Side-chain substitutions in a minibinder against a GntR-family regulator

Our target was a transcriptional regulator of the GntR family from Actinomycetes, possibly just one domain of the full protein. The site was a patch of helices, short strands and loops, and facing it was a helical minibinder of 91 residues.

Here is the target: MSLAIRIRDEDPTPPYEQLRAQIATAIVTGQLATGTRIPPVRQLARDLGVATGTVARAYKELEQAGLVSTGRGAGTRVTGTASTTSPDPLDALAEDFVARARALGSPDEAIREAVTSQLT

And here is the starting binder: SNYNKELIKEALEYIRELYEKNPPKPGDEDYEEFYSPEAIVENFKDAFDILIIHGYDFTEEDEKEIDEIIKAKEKDYEKQIEFLERLLEEQ

This is the structural model for those sequences.
């Protein structure tokens, strides 16, 4: 089915970040496969009741993170980063988190501690 | 600016490649759908995305004209090309 996005006005997180995070999670968990076309900016903005600038900013940030590509050809498409290794959504999220933390220079011990502290 | 000019040229190339380089011909199975008002509007929205996602700042008058093009649901892309060419000239 289509991507289920929910923007909550009572959430202090800005609407563009709520949108970005939900799409990013869907890509990382495999809900949106590589090559999937995501809706045009104006269409999604109308469907969600948000400004076009909100959607454009979210899409730009997803592109900067390497999760989507906009331009040549057919609109904005998922390029994917971590979907190649795991069918389990939790495992896909963990793989992505660990890869990004290592790219920031975090040693494995710090990565473990960061996750543990969030659970408690 | 040269950056804005390149964005507009990319959007123009997208539309022209769809409709001028090797479009469906009369008799092809997808001809009717390809030239449907719905498909033409969707392709314009994709060209618009090239601009807005990469930082092109539309004026209120431009936004109004975009809305009019989408609303008219014409079966060809001529107004889309005219709009984009006007943006390019204004840079």
């Amino acid at each position: 089915m289509s991507l289920a996005i929910r923007i909550r006005d009572e959430d202090p997180t800005p609407p563009y970040e709520q949108l970005r995070a939900q799409i990013a999670t869907a890509i990382v968990t495999g809900q949106l496969a590589t090559g999937t076309r995501i809706p045009p900016v104006r269409q999604l903005a109308r469907d969600l009741g948000v400004a076009t600038g909100t959607v454009a900013r979210a899409y730009k940030e997803l592109e900067q993170a390497g999760l989507v590509s906009t331009g040549r050809g057919a609109g904005t498409r998922v390029t994917g980063t971590a979907s190649t290794t795991s069918p389990d959504p939790l495992d896909a999220l963990a793989e992505d988190f660990v890869a990004r933390a290592r790219a920031l220079g975090s040693p494995d011990e710090a990565i473990r501690e960061a996750v543990t502290s969030q659970l408690t | 600016s040269n950056y804005n000019k390149e964005l507009i040229k990319e959007a123009l190339e997208y539309i022209r490649e769809l409709y001028e380089k090797n479009p469906p011909k009369p008799g092809d199975e997808d001809y009717e759908e390809f030239y449907s008002p719905e498909a033409i509007v969707e392709n314009f929205k994709d060209a618009f995305d090239i601009l807005i996602i990469h930082g092109y700042d539309f004026t209120e008058e431009d936004e109004k004209e975009i809305d009019e093009i989408i609303k008219a649901k014409e079966k060809d892309y001529e107004k889309q090309i005219e709009f984009l060419e006007r943006l390019l000239e204004e840079q």

Every structure and binding change that follows was predicted by computation, and none was measured.

The site included the target's Val41, Arg42, Tyr59, Lys60 and Glu63 on helices and Thr70 on a strand. Its loops supplied Arg37, Pro40 and a glycine-rich stretch from Gly71 to Gly75. Each trial was made from the best design so far, which I'll call the parent, and compared with it.

The first trial put glutamine in place of Lys45, on the binder's third helix. The lysine lay against the target's Pro40, near the like charge of its Arg46. On this prediction, the substitution would make binding far stronger. Glutamine kept the proline contact, and elsewhere the binder's Glu17 gained a salt bridge to the target's Arg72. Relief of the repulsion between two positive charges probably helped. This variant became the parent.

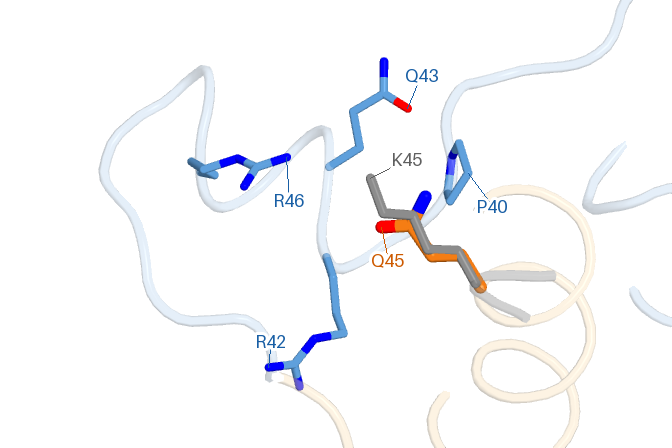
Glutamine (orange) in place of the binder's Lys45 (gray), with the target's Pro40, Arg42, Gln43 and Arg46 in blue. The close-ups each come from a single predicted structure, whose polar contacts are dashed; the discussion ignores those that don't recur across predictions.

The second trial combined leucine in place of Tyr14, on the first helix, with glutamine in place of Ile66, on the fourth. The old residues rested on the target's Gly73 and Arg42, respectively. After these substitutions, the predicted affinity was lower. Both contacts survived, and the glutamine added a hydrogen bond to Arg42, but the binder's Glu17 lost its bridge. Either new side chain may have fitted less well; the pair didn't reveal which.

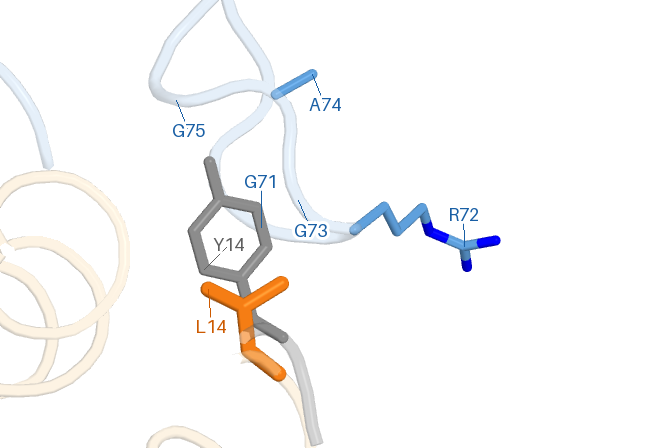
Leucine in place of the binder's Tyr14, beside the target's loop from Gly71 to Gly75.

Next came methionine in place of the binder's Gln45, which touched the target's Pro40. This substitution is worth a look, because it left computed binding about where it was. Methionine reached both Pro40 and Gln43 on the target, while the bridge from the binder's Glu17 disappeared. Gain and loss may have cancelled, and the parent kept its glutamine.

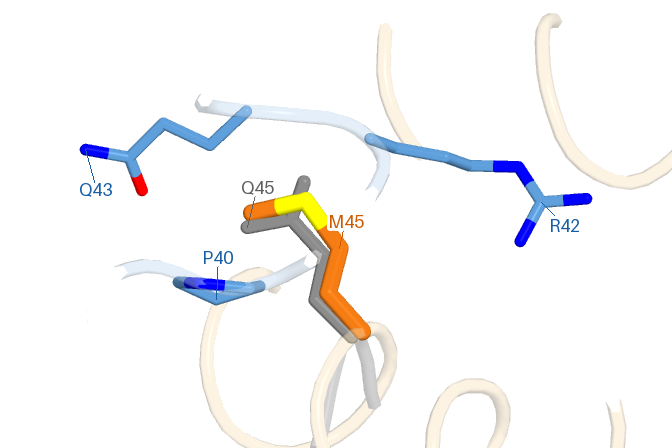
Methionine in place of the binder's Gln45, with the target's Pro40, Arg42 and Gln43.

The fourth trial put glutamate in place of Gln45 and alanine in place of Ile53, both on the third helix. The glutamine met the target's Pro40, and the isoleucine nestled among its Val41, Tyr59, Lys60 and Thr70. In this variant, the modelled interaction was greatly weakened. No reliable bound structure emerged, so there were no new contacts to read. Losing the isoleucine's bulk was a plausible cause, though this trial alone couldn't separate the two substitutions.

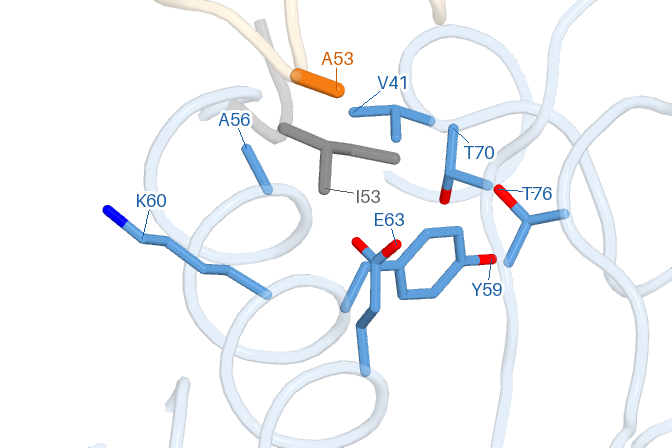
Alanine in place of the binder's Ile53, among target residues including Val41, Tyr59, Lys60 and Thr70.

Two changes were then made to the same helix: asparagine in place of Asp49 and valine in place of Ile52. The aspartate lay against the target's Pro40 and Val41 and hydrogen-bonded to the Val41 backbone, while the isoleucine touched its Val41 and Ala56. The predicted outcome for binding was a steep decline. The binder could no longer be placed with confidence. Both substitutions looked conservative, yet one removed a charge and the other shortened a hydrophobic side chain, and either could have mattered.

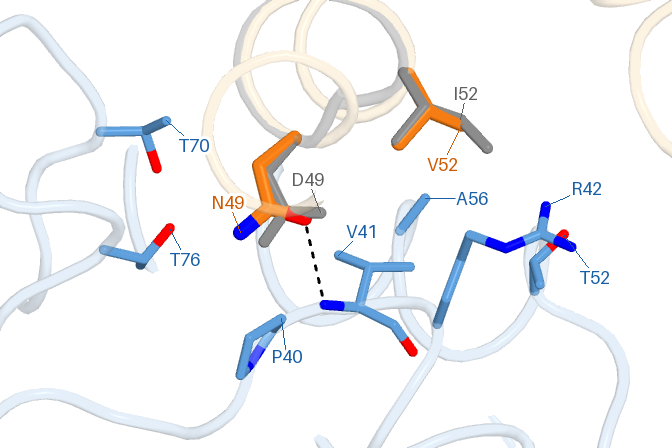
Asparagine and valine in place of the binder's Asp49 and Ile52, near the target's Pro40, Val41, Arg42 and Ala56.

The sixth trial put aspartate in place of the binder's Ile52, that neighbor of the target's Val41 and Ala56. On this prediction, binding would be little different. The aspartate touched the target's Val41, Arg42 and Thr52 and formed a salt bridge with Arg42, which lost its bridge to the binder's Asp67. The binder's Gln45 and Asp49 also picked up contacts with the target's Gln43 and Thr76, respectively. The arginine seemed to have traded one acidic partner for another, and the parent stayed as it was.

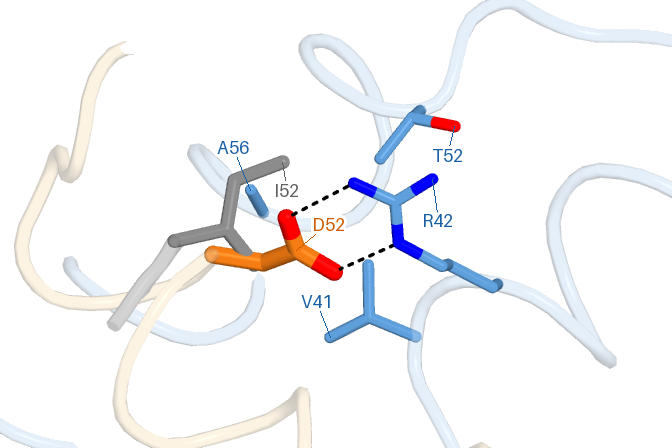
Aspartate in place of the binder's Ile52, with the target's Val41, Arg42, Thr52 and Ala56.

Over on the first helix, the seventh trial put phenylalanine in place of Glu10, which only grazed the target's Gly71. After this substitution, the computed affinity was much lower. The ring made equally little contact, and the binder's Glu17 lost its bridge to the target's Arg72. That bridge had also vanished in the third trial at no clear cost, so the contacts didn't explain a drop this large.

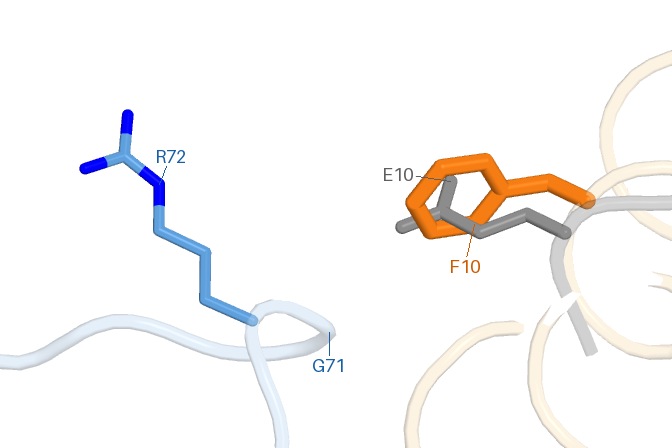
Phenylalanine in place of the binder's Glu10, near the target's Gly71 and Arg72.

The eighth trial put leucine in place of His54, a third-helix residue that hydrogen-bonded to the target's Glu63 and leaned on its Thr70. The substitution deserves a look, because it was predicted to impair binding severely. It gave no trustworthy picture of the complex. Leucine's side chain cannot donate a hydrogen bond, so it probably left the target's carboxylate without a partner.

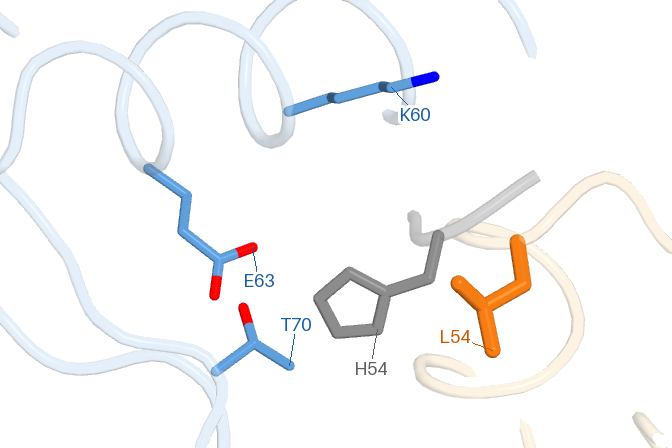
Leucine in place of the binder's His54, with the target's Lys60, Glu63 and Thr70.

The ninth trial put valine in place of the same His54, facing the target's Glu63 and Thr70. In the valine variant, the modelled interaction was greatly weakened, and the bound arrangement was again uncertain. Two hydrophobic side chains of different shapes had fared alike, which suggested that histidine's polar ring was what suited this spot.

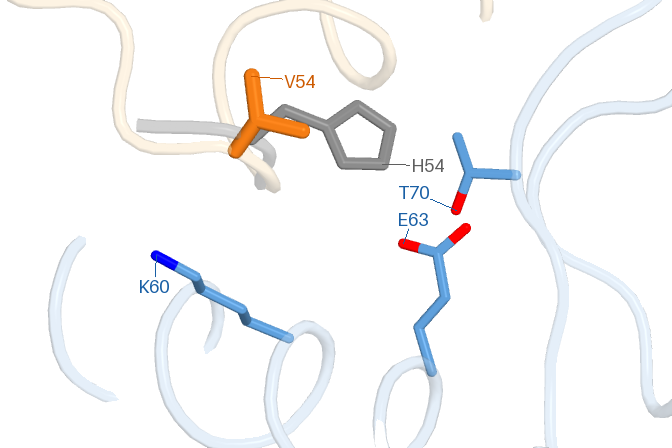
Valine in place of the binder's His54, with the target's Lys60, Glu63 and Thr70.

The tenth trial made two changes to the binder: glutamate in place of Asp49 and tryptophan in place of Ile66. The aspartate held the backbone of the target's Val41, and the isoleucine lay along its Arg42. The expected outcome for binding was a large decline, with no dependable structure to inspect. A longer acid might have overshot the backbone, or the bulky indole might have crowded the arginine.

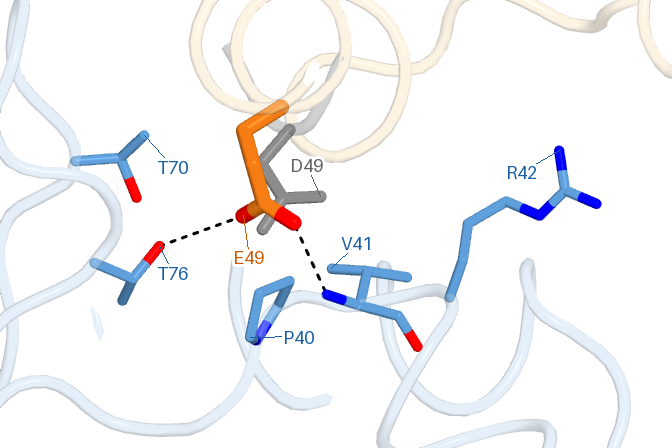
Glutamate in place of the binder's Asp49, with the target's Pro40, Val41, Arg42, Thr70 and Thr76.

Then came asparagine in place of Asp46, on the third helix, where the aspartate formed a salt bridge with the target's Arg37 and touched its Gly75. On this prediction, the substitution would make binding weaker. Asparagine kept the glycine contact but lost the bridge. Among other shifts, the binder's Glu42 stopped resting against Arg37, and its Glu17 parted from the target's Arg72. Since the amide is nearly the same size as the acid, the missing charge was the likely cause.

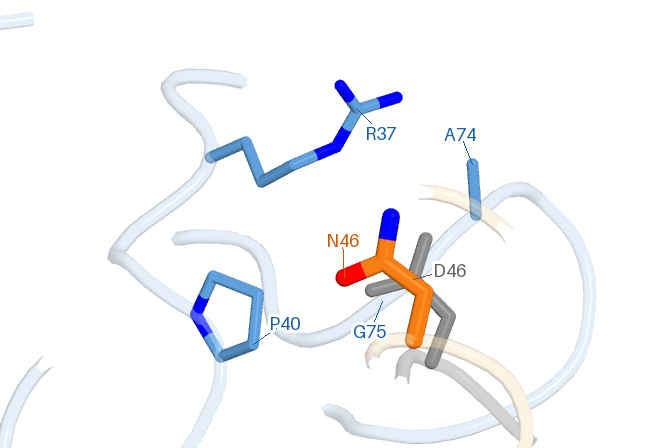
Asparagine in place of the binder's Asp46, with the target's Arg37, Pro40, Ala74 and Gly75.

The twelfth trial took asparagine in place of the binder's Asp49 by itself, at the contact with the target's Pro40 and Val41. After this one substitution, the predicted affinity was far lower, and the binder had no well-defined position on the target. A backbone NH generally bonds more strongly to a carboxylate than to a neutral amide, which may explain the sensitivity. This substitution alone was enough for a loss like that in the fifth trial.

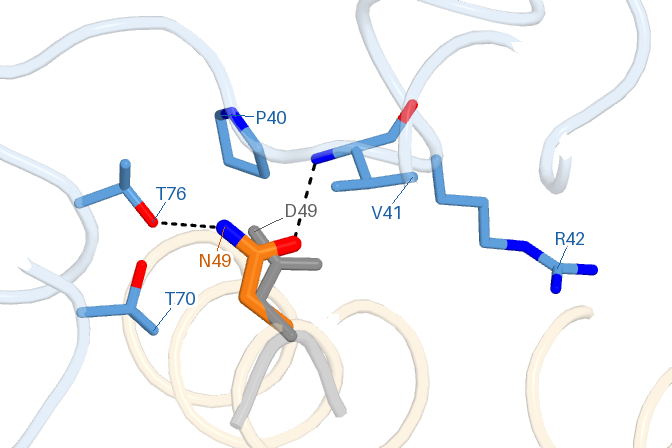
Asparagine in place of the binder's Asp49, with the target's Pro40, Val41, Arg42, Thr70 and Thr76.

The thirteenth trial put only alanine in place of the binder's Ile53, which contacted the target's Val41, Tyr59, Lys60 and Thr70. It is worth a moment, because it sharply impaired computed binding. The resulting complex was too uncertain to read, but a lone methyl group probably couldn't fill the space between those residues. So a decline like the fourth trial's needed no change at position 45.

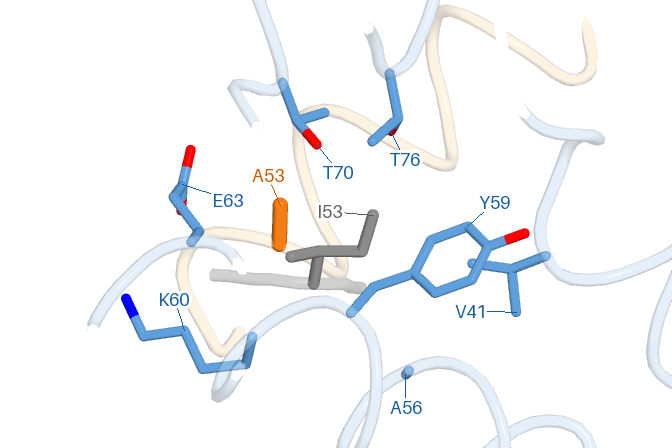
Alanine in place of the binder's Ile53, laid onto the parent's pose, near the target's Val41, Tyr59, Lys60 and Thr70.

Next was aspartate in place of Glu42, on the binder's third helix. The glutamate lay against the target's Arg37 and formed a salt bridge with it. In the aspartate variant, the predicted interaction was weakened. The new side chain hardly reached Arg37, and the bridge from the binder's Glu17 was also lost. The charge was unchanged, so the trouble was probably a side chain one carbon too short.

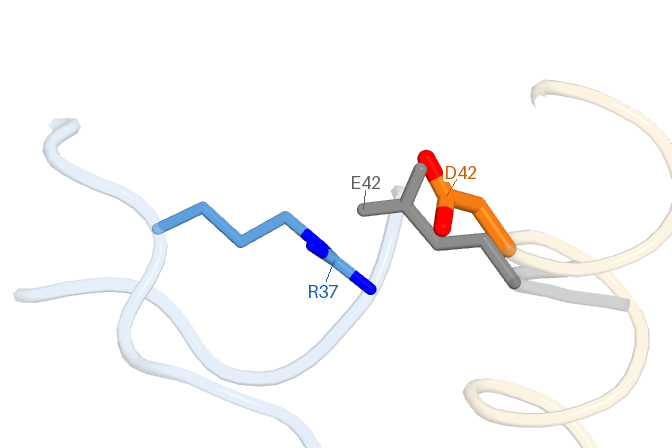
Aspartate in place of the binder's Glu42, with the target's Arg37.

The fifteenth trial made one change to the binder: phenylalanine in place of Gln45, which sat against the target's Pro40. The modelled outcome for binding was a decline. The ring touched both Pro40 and the target's Arg42, but that arginine lost its bridge to the binder's Asp67. Flexible methionine had been tolerated here, so a rigid ring may have been harder to accommodate.

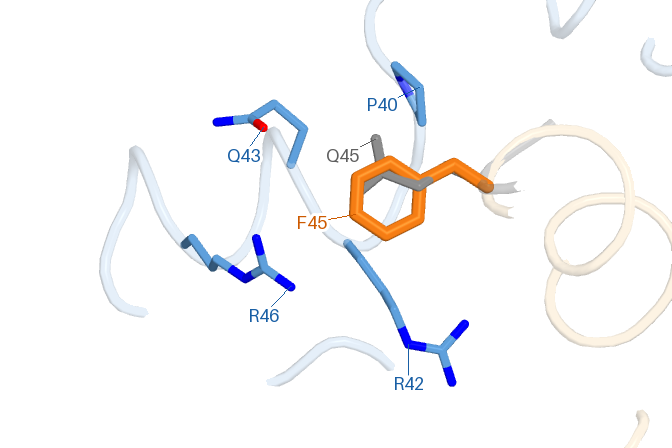
Phenylalanine in place of the binder's Gln45, with the target's Pro40, Arg42, Gln43 and Arg46.

The sixteenth trial put glutamate in place of Ile66, the fourth-helix residue lying along the target's Arg42. On this prediction, binding would be weaker. Glutamate did form a salt bridge with the arginine, but gave up the packing. With the binder's Glu63 and Asp67 already nearby, another acid was perhaps worth less than a nonpolar surface for the arginine to rest on.

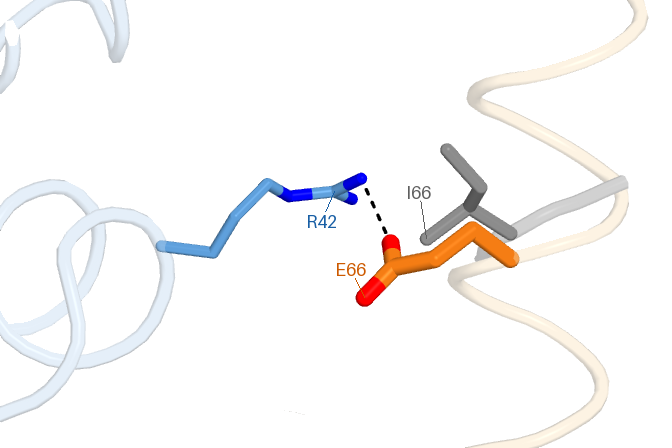
Glutamate in place of the binder's Ile66, with the target's Arg42.

The seventeenth trial put glutamate in place of the binder's Asp46, the partner of the target's Arg37 and Gly75. After the substitution, the expected affinity was lower. Yet the salt bridge remained, a hydrogen bond to the Gly75 backbone replaced the packing there, and the binder's Phe48 and Ile52 gained contacts with the target's Val41 and Thr52. These contacts offered no clear explanation, though the longer side chain may have been more costly to hold still.

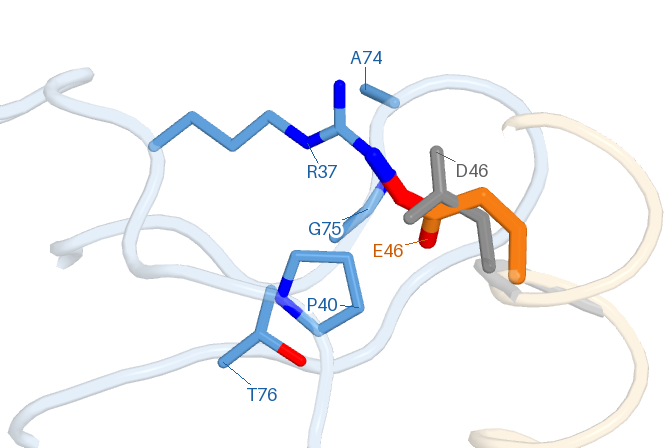
Glutamate in place of the binder's Asp46, with the target's Arg37, Pro40, Ala74, Gly75 and Thr76.

Then came leucine in place of Phe48, a third-helix residue whose ring rested on the target's Arg42. This one merits a look, because it improved predicted binding. Leucine only brushed the arginine, while the binder's Ile52 exchanged its contact with the target's Ala56 for one with Arg42. The smaller side chain may have given the arginine room to settle. This variant, with Gln45 and Leu48, became the parent.

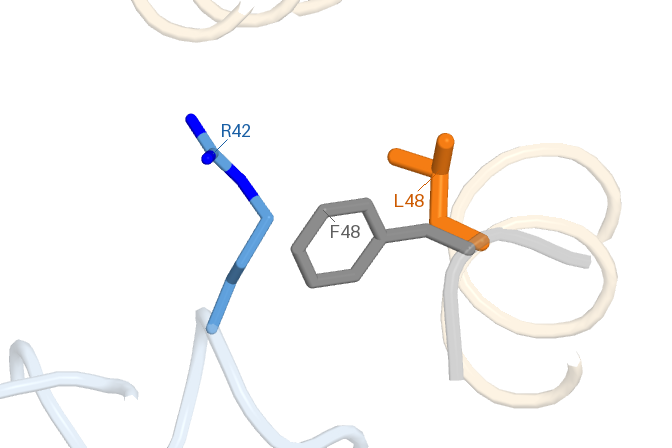
Leucine in place of the binder's Phe48, with the target's Arg42.

The nineteenth trial combined lysine in place of Leu18, on the first helix, with methionine in place of Gln45. The leucine had no consistent contact with the target, and the glutamine touched the target's Pro40. In this variant, the modelled interaction was strengthened, and both substitutions were kept. Lysine hydrogen-bonded to the backbone of the target's Gly73, the binder's Tyr14 gained a hydrogen bond to that of Gly75, and methionine stayed on Pro40. The binder's Ile52 moved back from the target's Arg42 to Ala56, its His54 settled against the target's Glu63, and its Asp67 lost the bridge to Arg42. A firmer hold on the glycine-rich loop was a plausible reason, but lysine was never tried alone, and methionine alone only in an earlier parent, so the credit belonged to the pair.

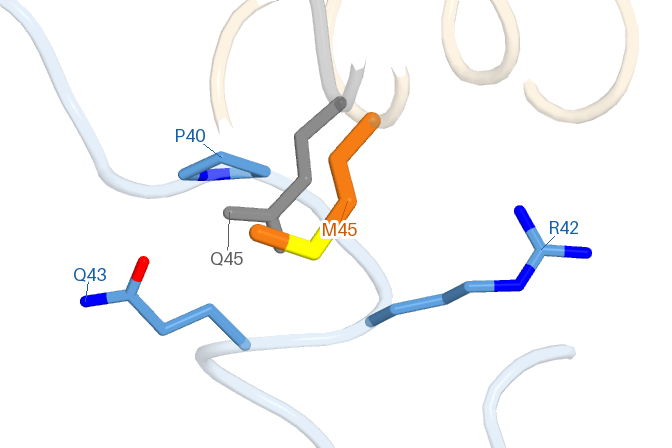
Methionine in place of the binder's Gln45, with the target's Pro40, Arg42 and Gln43.

That variant was the best of the series, and it was predicted to bind far better than the start, with a confidently modelled interface. It differed from the start by lysine in place of Leu18, methionine in place of Lys45 and leucine in place of Phe48.

Here is its sequence: SNYNKELIKEALEYIREKYEKNPPKPGDEDYEEFYSPEAIVENFMDALDILIIHGYDFTEEDEKEIDEIIKAKEKDYEKQIEFLERLLEEQ

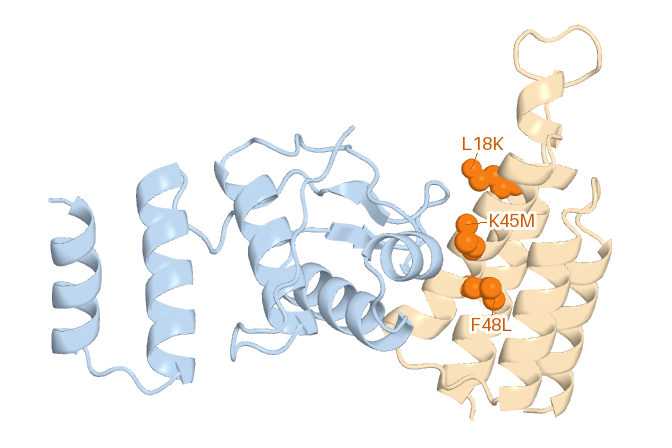
The whole final complex, with the target in pale blue, the binder in pale orange and the side chains that differ from the start as orange spheres.

So what did this target want from a binder? Above all, the predictions favored three residues on the binder's third helix: aspartate at 49 for the backbone of the target's Val41, a bulky hydrophobic isoleucine at 53 among its Val41, Tyr59, Lys60 and Thr70, and a hydrogen-bonding histidine at 54 for its Glu63. Neutralizing the first, shrinking the second or making the third aliphatic carried large predicted costs. Around the target's Arg37, they favored acids of particular lengths, glutamate at binder position 42 and aspartate at 46.

Elsewhere on the binder, the predictions favored a neutral, flexible glutamine or methionine at 45 over a positive charge or an aromatic ring. Facing the target's Arg42, alongside the binder's own Glu63, they preferred leucine to phenylalanine at 48 and isoleucine to an acid at 66, while position 52 accepted either isoleucine or aspartate. On the first helix, they disfavored phenylalanine at 10, and the best design, with methionine at 45, offered Tyr14 and Lys18 as hydrogen-bond partners to the backbone of the target's glycine-rich loop.